The target is ribonuclease P protein component 1 from archaea, a subunit of the enzyme that trims the 5′ end of precursor tRNAs. The site on it combines strands and neighbouring loops, with glycines, hydrophobic side chains and a few acidic residues. The binder is a 125-residue nanobody. All structures and outcomes here are computed by a prediction model rather than measured, so real binding may differ.

Target sequence: MIMDVRNLPWIGAGLTVVDAADPTLVGRSGLVMDETRNTLQLLEGDRALTLGKAGVSFSIDGFTTVIDGSLMRQRPEDRTNRNYPKV

Starting nanobody: QVQLQESGGGLVQAGGSLRLSCAASGRIFIIAAMGWYRQAPGKEREFVATILYEGTTSYADSVKGRFTISRDNAKNTVYLQMNSLKPEDTAVYYCAAYNLEIDEDTGRRSIPAYWGQGTQVTVSS

Computed backbone of the complex, before any changes:
């Protein structure tokens, strides 16, 4: 079974920032605690980190795909059902 | 409903090593993260280390290079290998687990935290 990570639920998964408009974010990682249309909230150790989706590219741990956050600006329930272009 | 059981605490001389273990049991779907916190007398509880299900780790600066967190996902068990112990590491060490829960009626996901009762670590000079 081939799963598209763009359609998977991300709450409860690890996330690593691969690239960002704010270079201090690159390489930061944490547990996805919440997702909104425009943001991801991570738990990094014991600290909260809020990422704007538009400003980051990231990976979900367990997958090698780099996700462009600017293309993911949907509510979670819409994102998990959205037909994204194939590569 | 997740229960955590710590073990491995005790008394050790400065420079020594201890290995803490913590096993989770109960109604578990996936424990998204596990970690260790500690509280010394008269101080607030402080973060020590966490490890995510896929293995990503985070450490407090005070323990980096000396402590190593690891987990066994099949056993829902987290470990803390503590090397080069110092008297300032003396504290009660608490295990934490973030269990992924899904509301059967709404499908809403949440990650409540669960805590152990703690195990004493004492480092003598």
């Amino acid at each position: 079974m081939i799963m598209d990570v763009r359609n998977l639920p991300w709450i409860g998964a690890g996330l690593t920032v691969v690239d960002a408009a704010d270079p201090t974010l690159v390489g930061r990682s944490g547990l996805v605690m919440d997702e909104t249309r425009n943001t991801l909230q991570l738990l990094e150790g014991d600290r909260a980190l809020t990422l704007g989706k538009a400003g980051v590219s990231f990976s979900i741990d367990g997958f090698t795909t780099v996700i462009d956050g600017s293309l993911m600006r949907q509510r979670p329930e819409d994102r998990t059902n959205r037909n994204y272009p194939k590569v | 409903q997740v229960q955590l059981q710590e073990s491995g605490g005790g008394l050790v001389q400065a420079g020594g090593s201890l290995r803490l273990s913590c096993a989770a049991s109960g109604r578990i779907f996936i424990i998204a993260a596990m970690g260790w916190y500690r509280q010394a007398p008269g101080k607030e509880r402080e973060f020590v280390a966490t490890i995510l299900y896929e293995g990503t780790t985070s450490y407090a600066d005070s323990v980096k290079g000396r402590f190593t967190i690891s987990r066994d996902n099949a056993k829902n068990t987290v470990y803390l290998q503590m090397n080069s112990l110092k008297p300032e590491d003396t504290a009660v060490y608490y295990c934490a687990a973030y269990n992924l829960e899904i509301d059967e009626d709404t499908g809403r996901r949440s990650i409540p935290a669960y805590w152990g009762q703690g195990t004493q670590v004492t480092v003598s000079s």

Residues are numbered sequentially along each chain, not by an antibody scheme. At the start, the nanobody's A32 in CDR1 rests on target G12 and L31, and framework F47 lies against target G45 and D46. In CDR2, L52 covers target G30 and L31, while E54 sits beside target D61. From CDR3, Y98, R109 and I111 together reach target P9, I11, L31, M33 and L43. Each candidate is made from the best design so far, called the reference, and compared with it.

Q: What does T50→N/L52→T do in CDR2?

A: This candidate is expected to be a far weaker binder. In the reference, T50 only grazes target G45, while L52 lies on target G30 and L31. After the edits, the model cannot place the nanobody reliably. Trading leucine for a shorter, more polar side chain may remove useful hydrophobic contact.

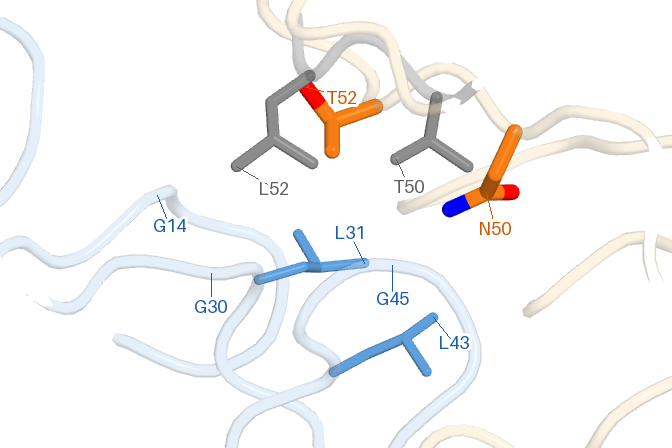
Binder edits T50→N/L52→T near target G30, L31 and G45, with old side chains gray, new ones orange and target residues blue. These views use one predicted model apiece and draw its polar contacts as dashes; the discussion ignores those that don't recur across predictions.

Q: How does E54→H/P112→S fare?

A: It is expected to be a stronger binder, and both edits enter the new reference. E54 puts a negative charge next to the negative target D61. Histidine keeps that contact without the like charge, which plausibly explains the gain. CDR3 position 112 has no lasting target contact as proline or serine, though it could affect the loop's shape. Elsewhere in that loop, L100 gains contact with target I11 and I111 loses target L31.

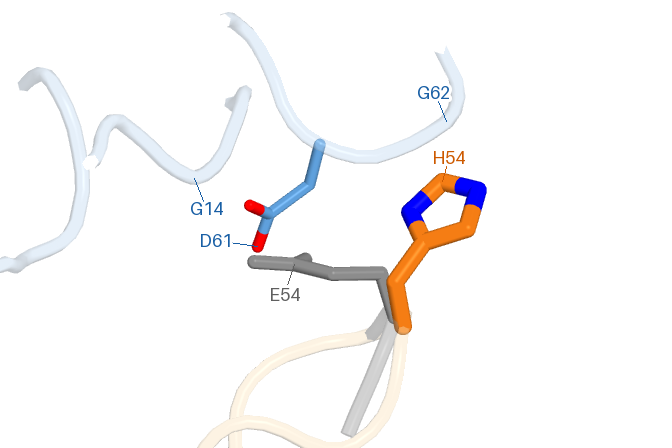
Binder edit E54→H beside target G14, D61 and G62.

Q: What about L52→Q/S58→L, both in CDR2?

A: A weaker binder is expected. Q52 keeps target L31 but exchanges G30 for G14, and L58 leans on target E44 where serine only brushed G45. Binder Y37 also gains a hydrogen bond to the target G45 backbone, and H54 reaches target G62. These additions may not make up for placing a polar amide against a hydrophobic side chain.

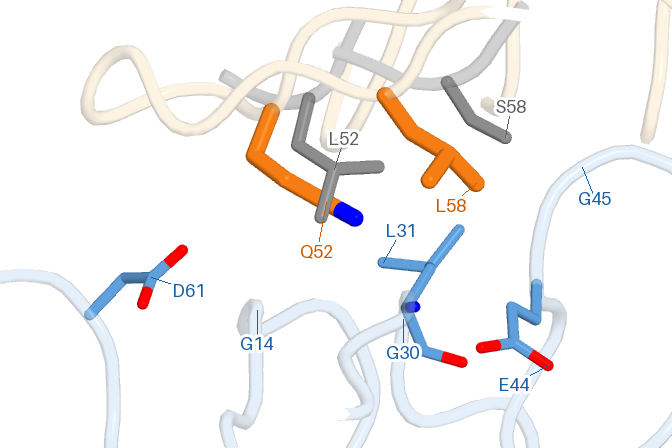
Binder edits L52→Q/S58→L with target G14, G30, L31, E44 and G45.

Q: What happens with L52→I/L100→G?

A: The result is expected to be a much weaker binder, and no dependable complex emerges. Isoleucine is as hydrophobic as leucine but branches nearer the backbone, so it may fit target G30 and L31 less well. Glycine deletes the CDR3 side chain that touches target I11. Either edit could be responsible.

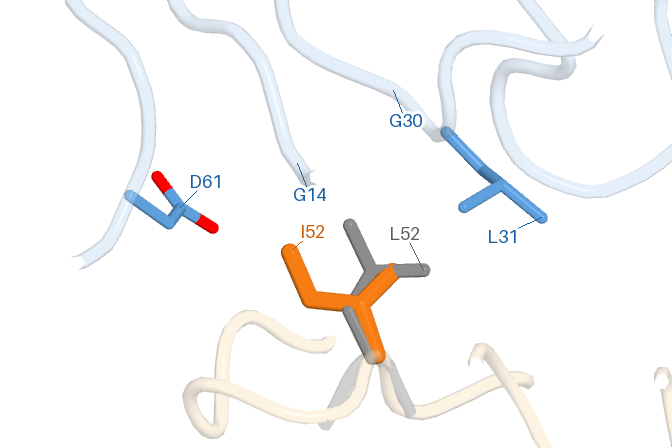
Binder edit L52→I, laid onto the reference pose near target G30 and L31.

Q: How does L52→Q/H54→Y compare?

A: It is expected to be a far weaker binder. The edits alter the residues lying on target G30, L31 and D61, and the new placement is too uncertain to read. L52→Q costs less when paired with S58→L, so the accompanying edit seems to matter. Tyrosine may be too bulky beside the altered position 52.

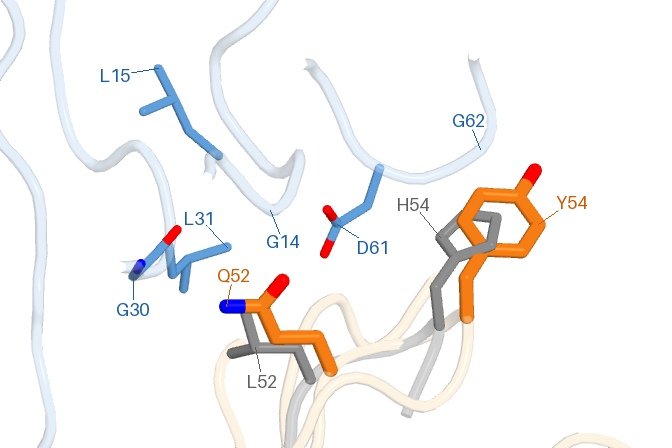
Binder edits L52→Q/H54→Y among target G30, L31, D61 and G62.

Q: What comes of T56→I/I111→V?

A: Predicted binding is about the same, and the reference stays. In CDR2, T56 forms a hydrogen bond to target D61, whereas isoleucine has no hydroxyl and rests on target S29 instead. The shorter V111 keeps target M33 but lets go of I11. The new contact may offset the losses, or those losses may simply be small.

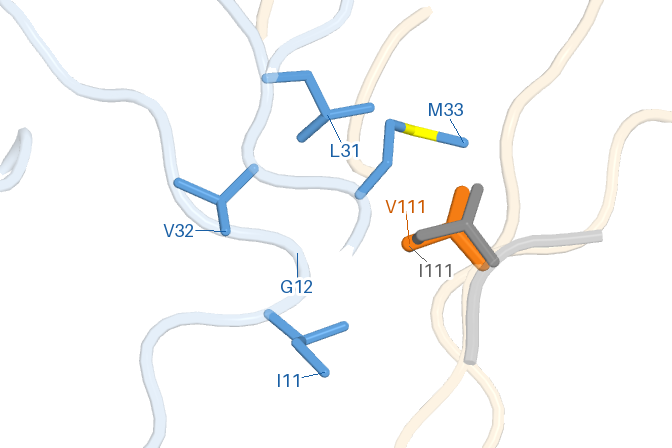
Binder edit I111→V near target I11, L31 and M33.

Q: And L52→G/T56→N?

A: A much weaker binder is expected, with no trustworthy bound arrangement. Glycine leaves no side chain to cover target G30 and L31, and it makes the backbone more flexible. Asparagine can form hydrogen bonds, but may not reproduce the one from T56 to target D61.

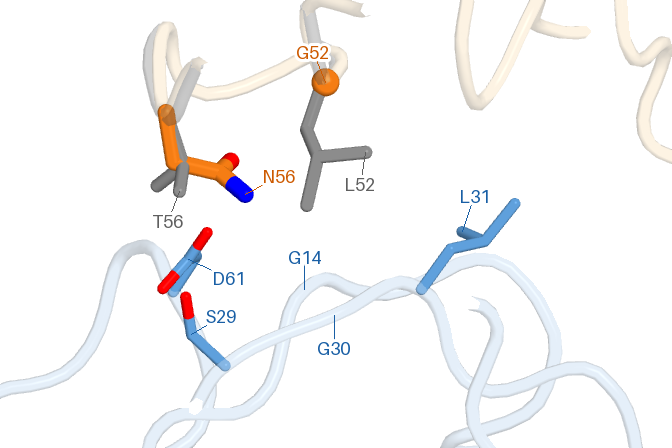
Binder edits L52→G/T56→N, overlaid on the reference pose by target S29, G30, L31 and D61.

Q: What is the effect of T56→Y/Y98→K?

A: This one is expected to be a far weaker binder. The reference sets the ring of Y98 against target L31 and L43, and T56 bonds to target D61. The candidate has no reliable placement. A charged lysine probably suits those leucines poorly, although the large tyrosine at 56 may also interfere.

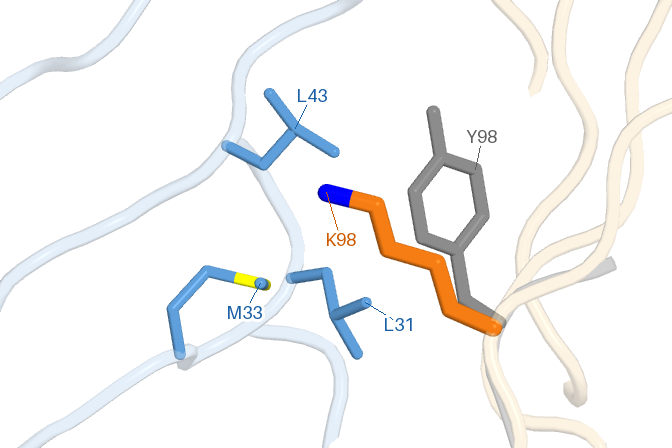
Binder edit Y98→K, placed on the reference pose beside target L31, M33 and L43.

Q: How does L100→K/S110→D play out in CDR3?

A: Expected binding is much weaker, and the model settles on no clear complex. In the reference, L100 rests on target I11 and S110 just skims it. The edits bring charges to that hydrophobic side chain, where they would probably have to shed water for little return.

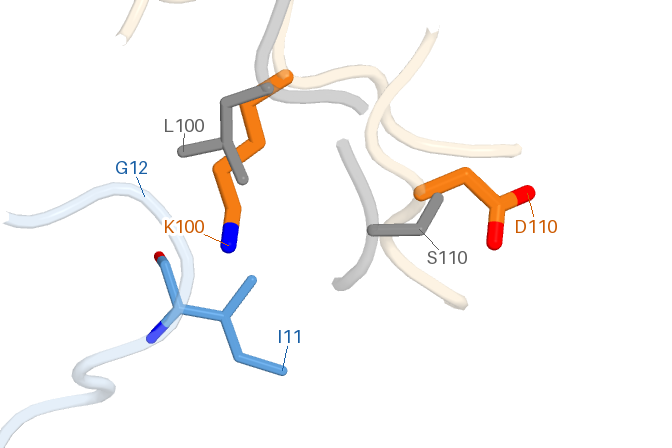
Binder edits L100→K/S110→D, superimposed on the reference pose near target I11 and G12.

Q: What does A32→E/A113→K do?

A: The candidate is expected to be a weaker binder. E32 touches target G12 and L31 just as alanine does, but puts a carboxylate against residues that offer no balancing charge. Position 113 in CDR3 has no stable target contact before or after. Binder L100 also loses target I11, which may add to the cost.

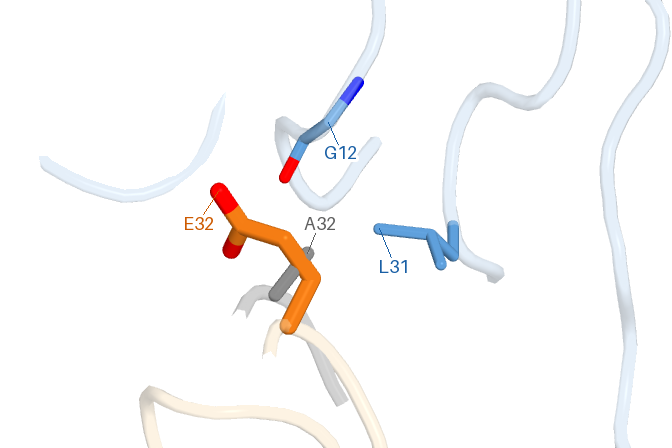
Binder edit A32→E against target G12 and L31.

Q: What about A32→I/T56→V?

A: A far weaker binder is expected, and its position on the target is unresolved. Valine cannot make the T56 hydrogen bond to target D61, but the earlier T56→I candidate loses that bond with little net change. Suspicion therefore leans toward I32, which may be too large for alanine's place against target G12 and L31.

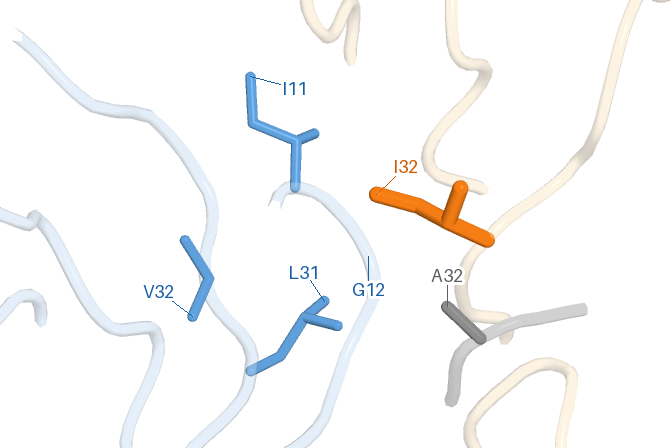
Binder edit A32→I with target I11, G12, L31 and V32.

Q: How does S58→T/Y98→R fare?

A: It is expected to be a much weaker binder, without a credible docked structure. S58 makes only glancing contact with target G45, and threonine is a modest change. Arginine, like lysine before it, replaces the ring on target L31 and L43 with a positive charge, making it the likelier cause.

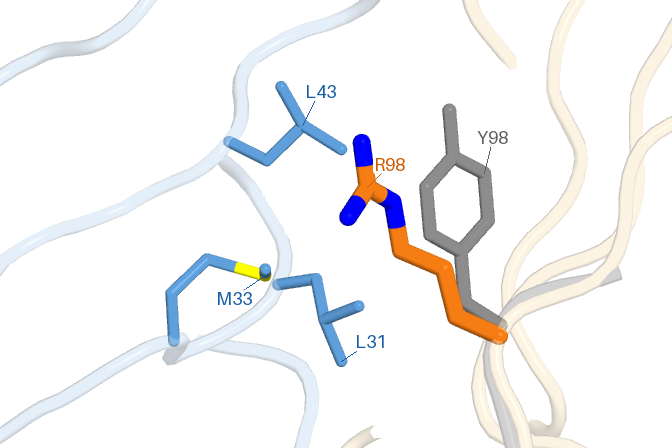
Binder edit Y98→R, laid over the reference pose near target L31, M33 and L43.

Q: What follows from S58→E/I111→M?

A: This pair is expected to give a far weaker binder. E58 settles against target G45, which serine hardly reaches. M111 keeps target M33 but trades I11 for G12 and L31. The nanobody shifts, and its L100 also leaves target I11. Uncovering that hydrophobic residue may hurt, as may bringing glutamate toward the acidic target E44 and D46.

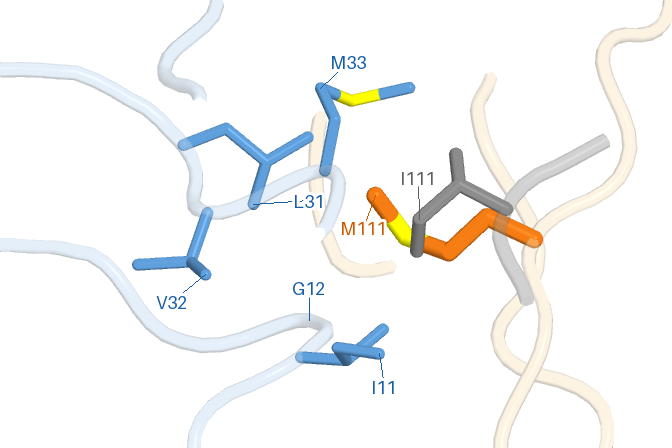
Binder edit I111→M among target I11, G12, L31 and M33.

Q: What happens with L52→W/R109→L?

A: Binding is predicted to be much weaker, and no convincing complex forms. Tryptophan may be too big for the spot leucine fills on target G30 and L31. R109 lies along target P9 and I11, and leucine, though hydrophobic, may lack the reach to replace it.

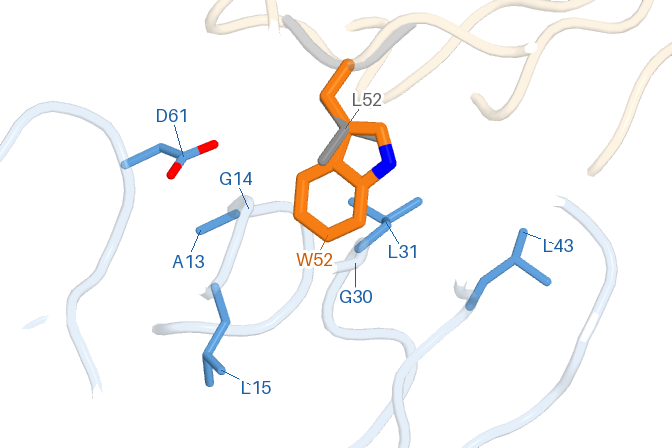
Binder edit L52→W, overlaid on the reference pose by target G14, G30 and L31.

Q: And L100→V/I111→Y?

A: The candidate is expected to be a far weaker binder. Both original side chains touch target I11, and I111 also meets target M33. The model gives no dependable placement afterwards. Shortening one side chain while enlarging the other plausibly spoils their shared fit, so hydrophobic character alone seems insufficient.

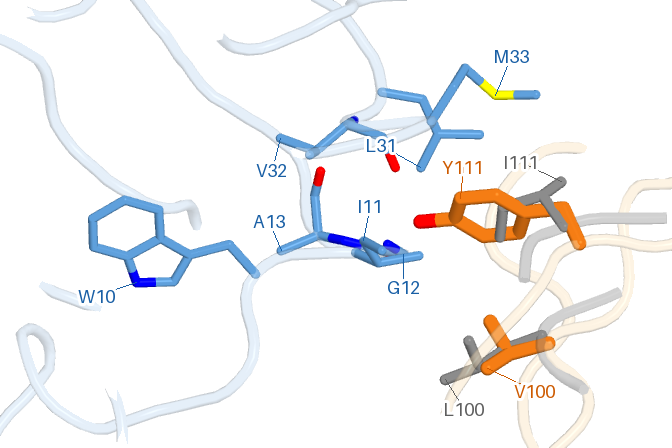
Binder edits L100→V/I111→Y, set onto the reference pose around target I11, G12, L31 and M33.

Q: What does H54→S/S58→N do in CDR2?

A: A stronger binder is expected, and this candidate becomes the reference. S54 keeps histidine's contact with target D61 and adds a hydrogen bond, a natural pairing of hydroxyl and carboxylate. N58 rests on target G45 where serine only grazed it, without the negative charge glutamate brings. Either edit, or both, may supply the gain.

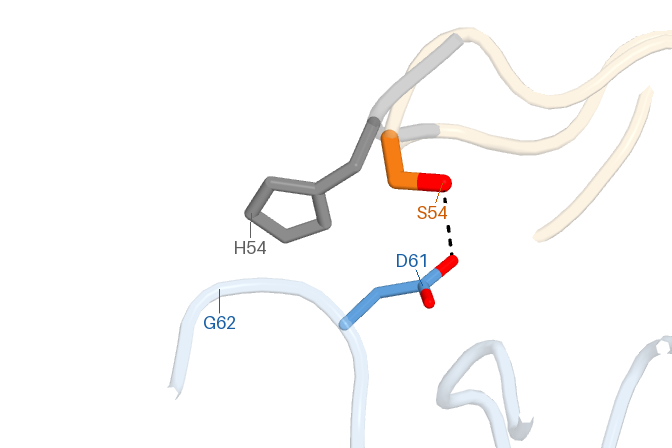
Binder edit H54→S beside target D61 and G62.

Q: How does S54→R/S110→N compare?

A: Expected binding is essentially unchanged, so the reference holds. R54 lies against target D61 and G62 but lacks serine's hydrogen bond, and N110 skims target I11 as lightly as serine does. Broader contact may balance the lost bond. An opposite charge near target D61 brings no evident advantage in this pair.

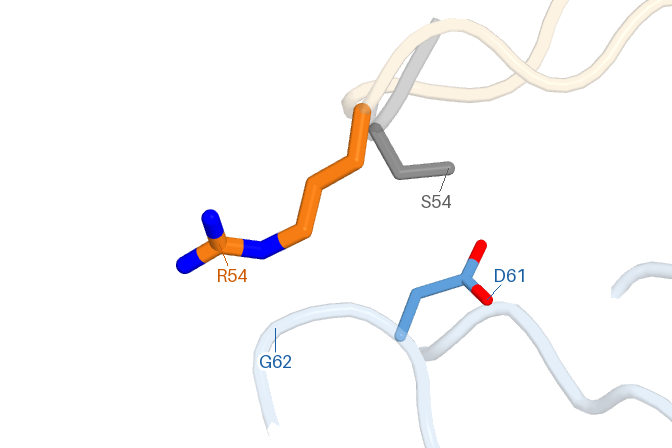
Binder edit S54→R next to target D61 and G62.

Q: What comes of Y53→R/A113→K?

A: It is expected to be a stronger binder, and both edits are kept. Neither position 53 in CDR2 nor 113 in CDR3 touches the target consistently, before or after, so the contacts do not explain the gain. Added positive charge might complement the site's acidic residues from a distance, but that is conjecture. A113→K also appears in the candidate with A32→E, which suggests that the glutamate is the liability there.

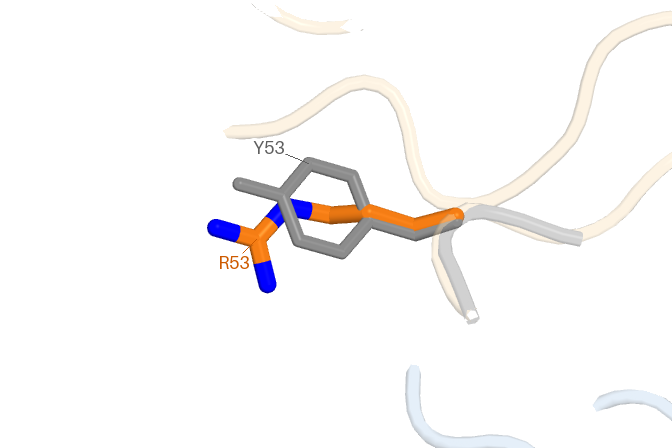
Binder edit Y53→R, with no target residue close enough to draw.

The best design overall carries Y53→R/E54→S/S58→N/P112→S/A113→K. It is expected to be a far stronger binder than the starting nanobody, and its interface is predicted with confidence.

Final nanobody: QVQLQESGGGLVQAGGSLRLSCAASGRIFIIAAMGWYRQAPGKEREFVATILRSGTTNYADSVKGRFTISRDNAKNTVYLQMNSLKPEDTAVYYCAAYNLEIDEDTGRRSISKYWGQGTQVTVSS

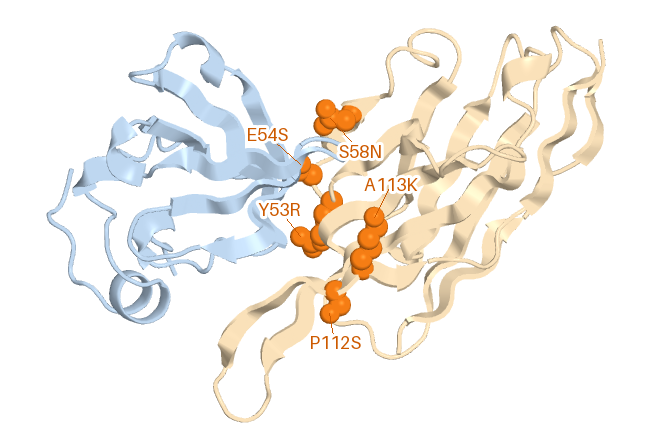
The whole final complex, with the target pale blue, the binder pale orange and side chains that differ from the start as orange spheres.

For this target, the predictions favor a closely fitted hydrophobic centre. That means a small A32 against target G12 and L31, L52 over target G30 and L31, and the aromatic Y98 on target L31 and L43. Binder L100, R109 and I111 gather around target I11, with I111 extending to target M33. Every candidate that edits binder position 32, 52, 98 or 100 is predicted to bind more weakly, although each carries a second edit that may share the blame.

Around that centre, the predictions favor neutral polar side chains: hydroxyls at binder 54 and 56 to hydrogen-bond with target D61, and asparagine at 58 against target G45. The framework aromatics Y37 and F47 rest on target D46, and positive residues at binder 53 and 113 are favored as a pair, for uncertain reasons. What they suggest avoiding is acidic side chains near the target's own acids, new charges on its hydrophobic patch, and marked changes of size or shape in the centre.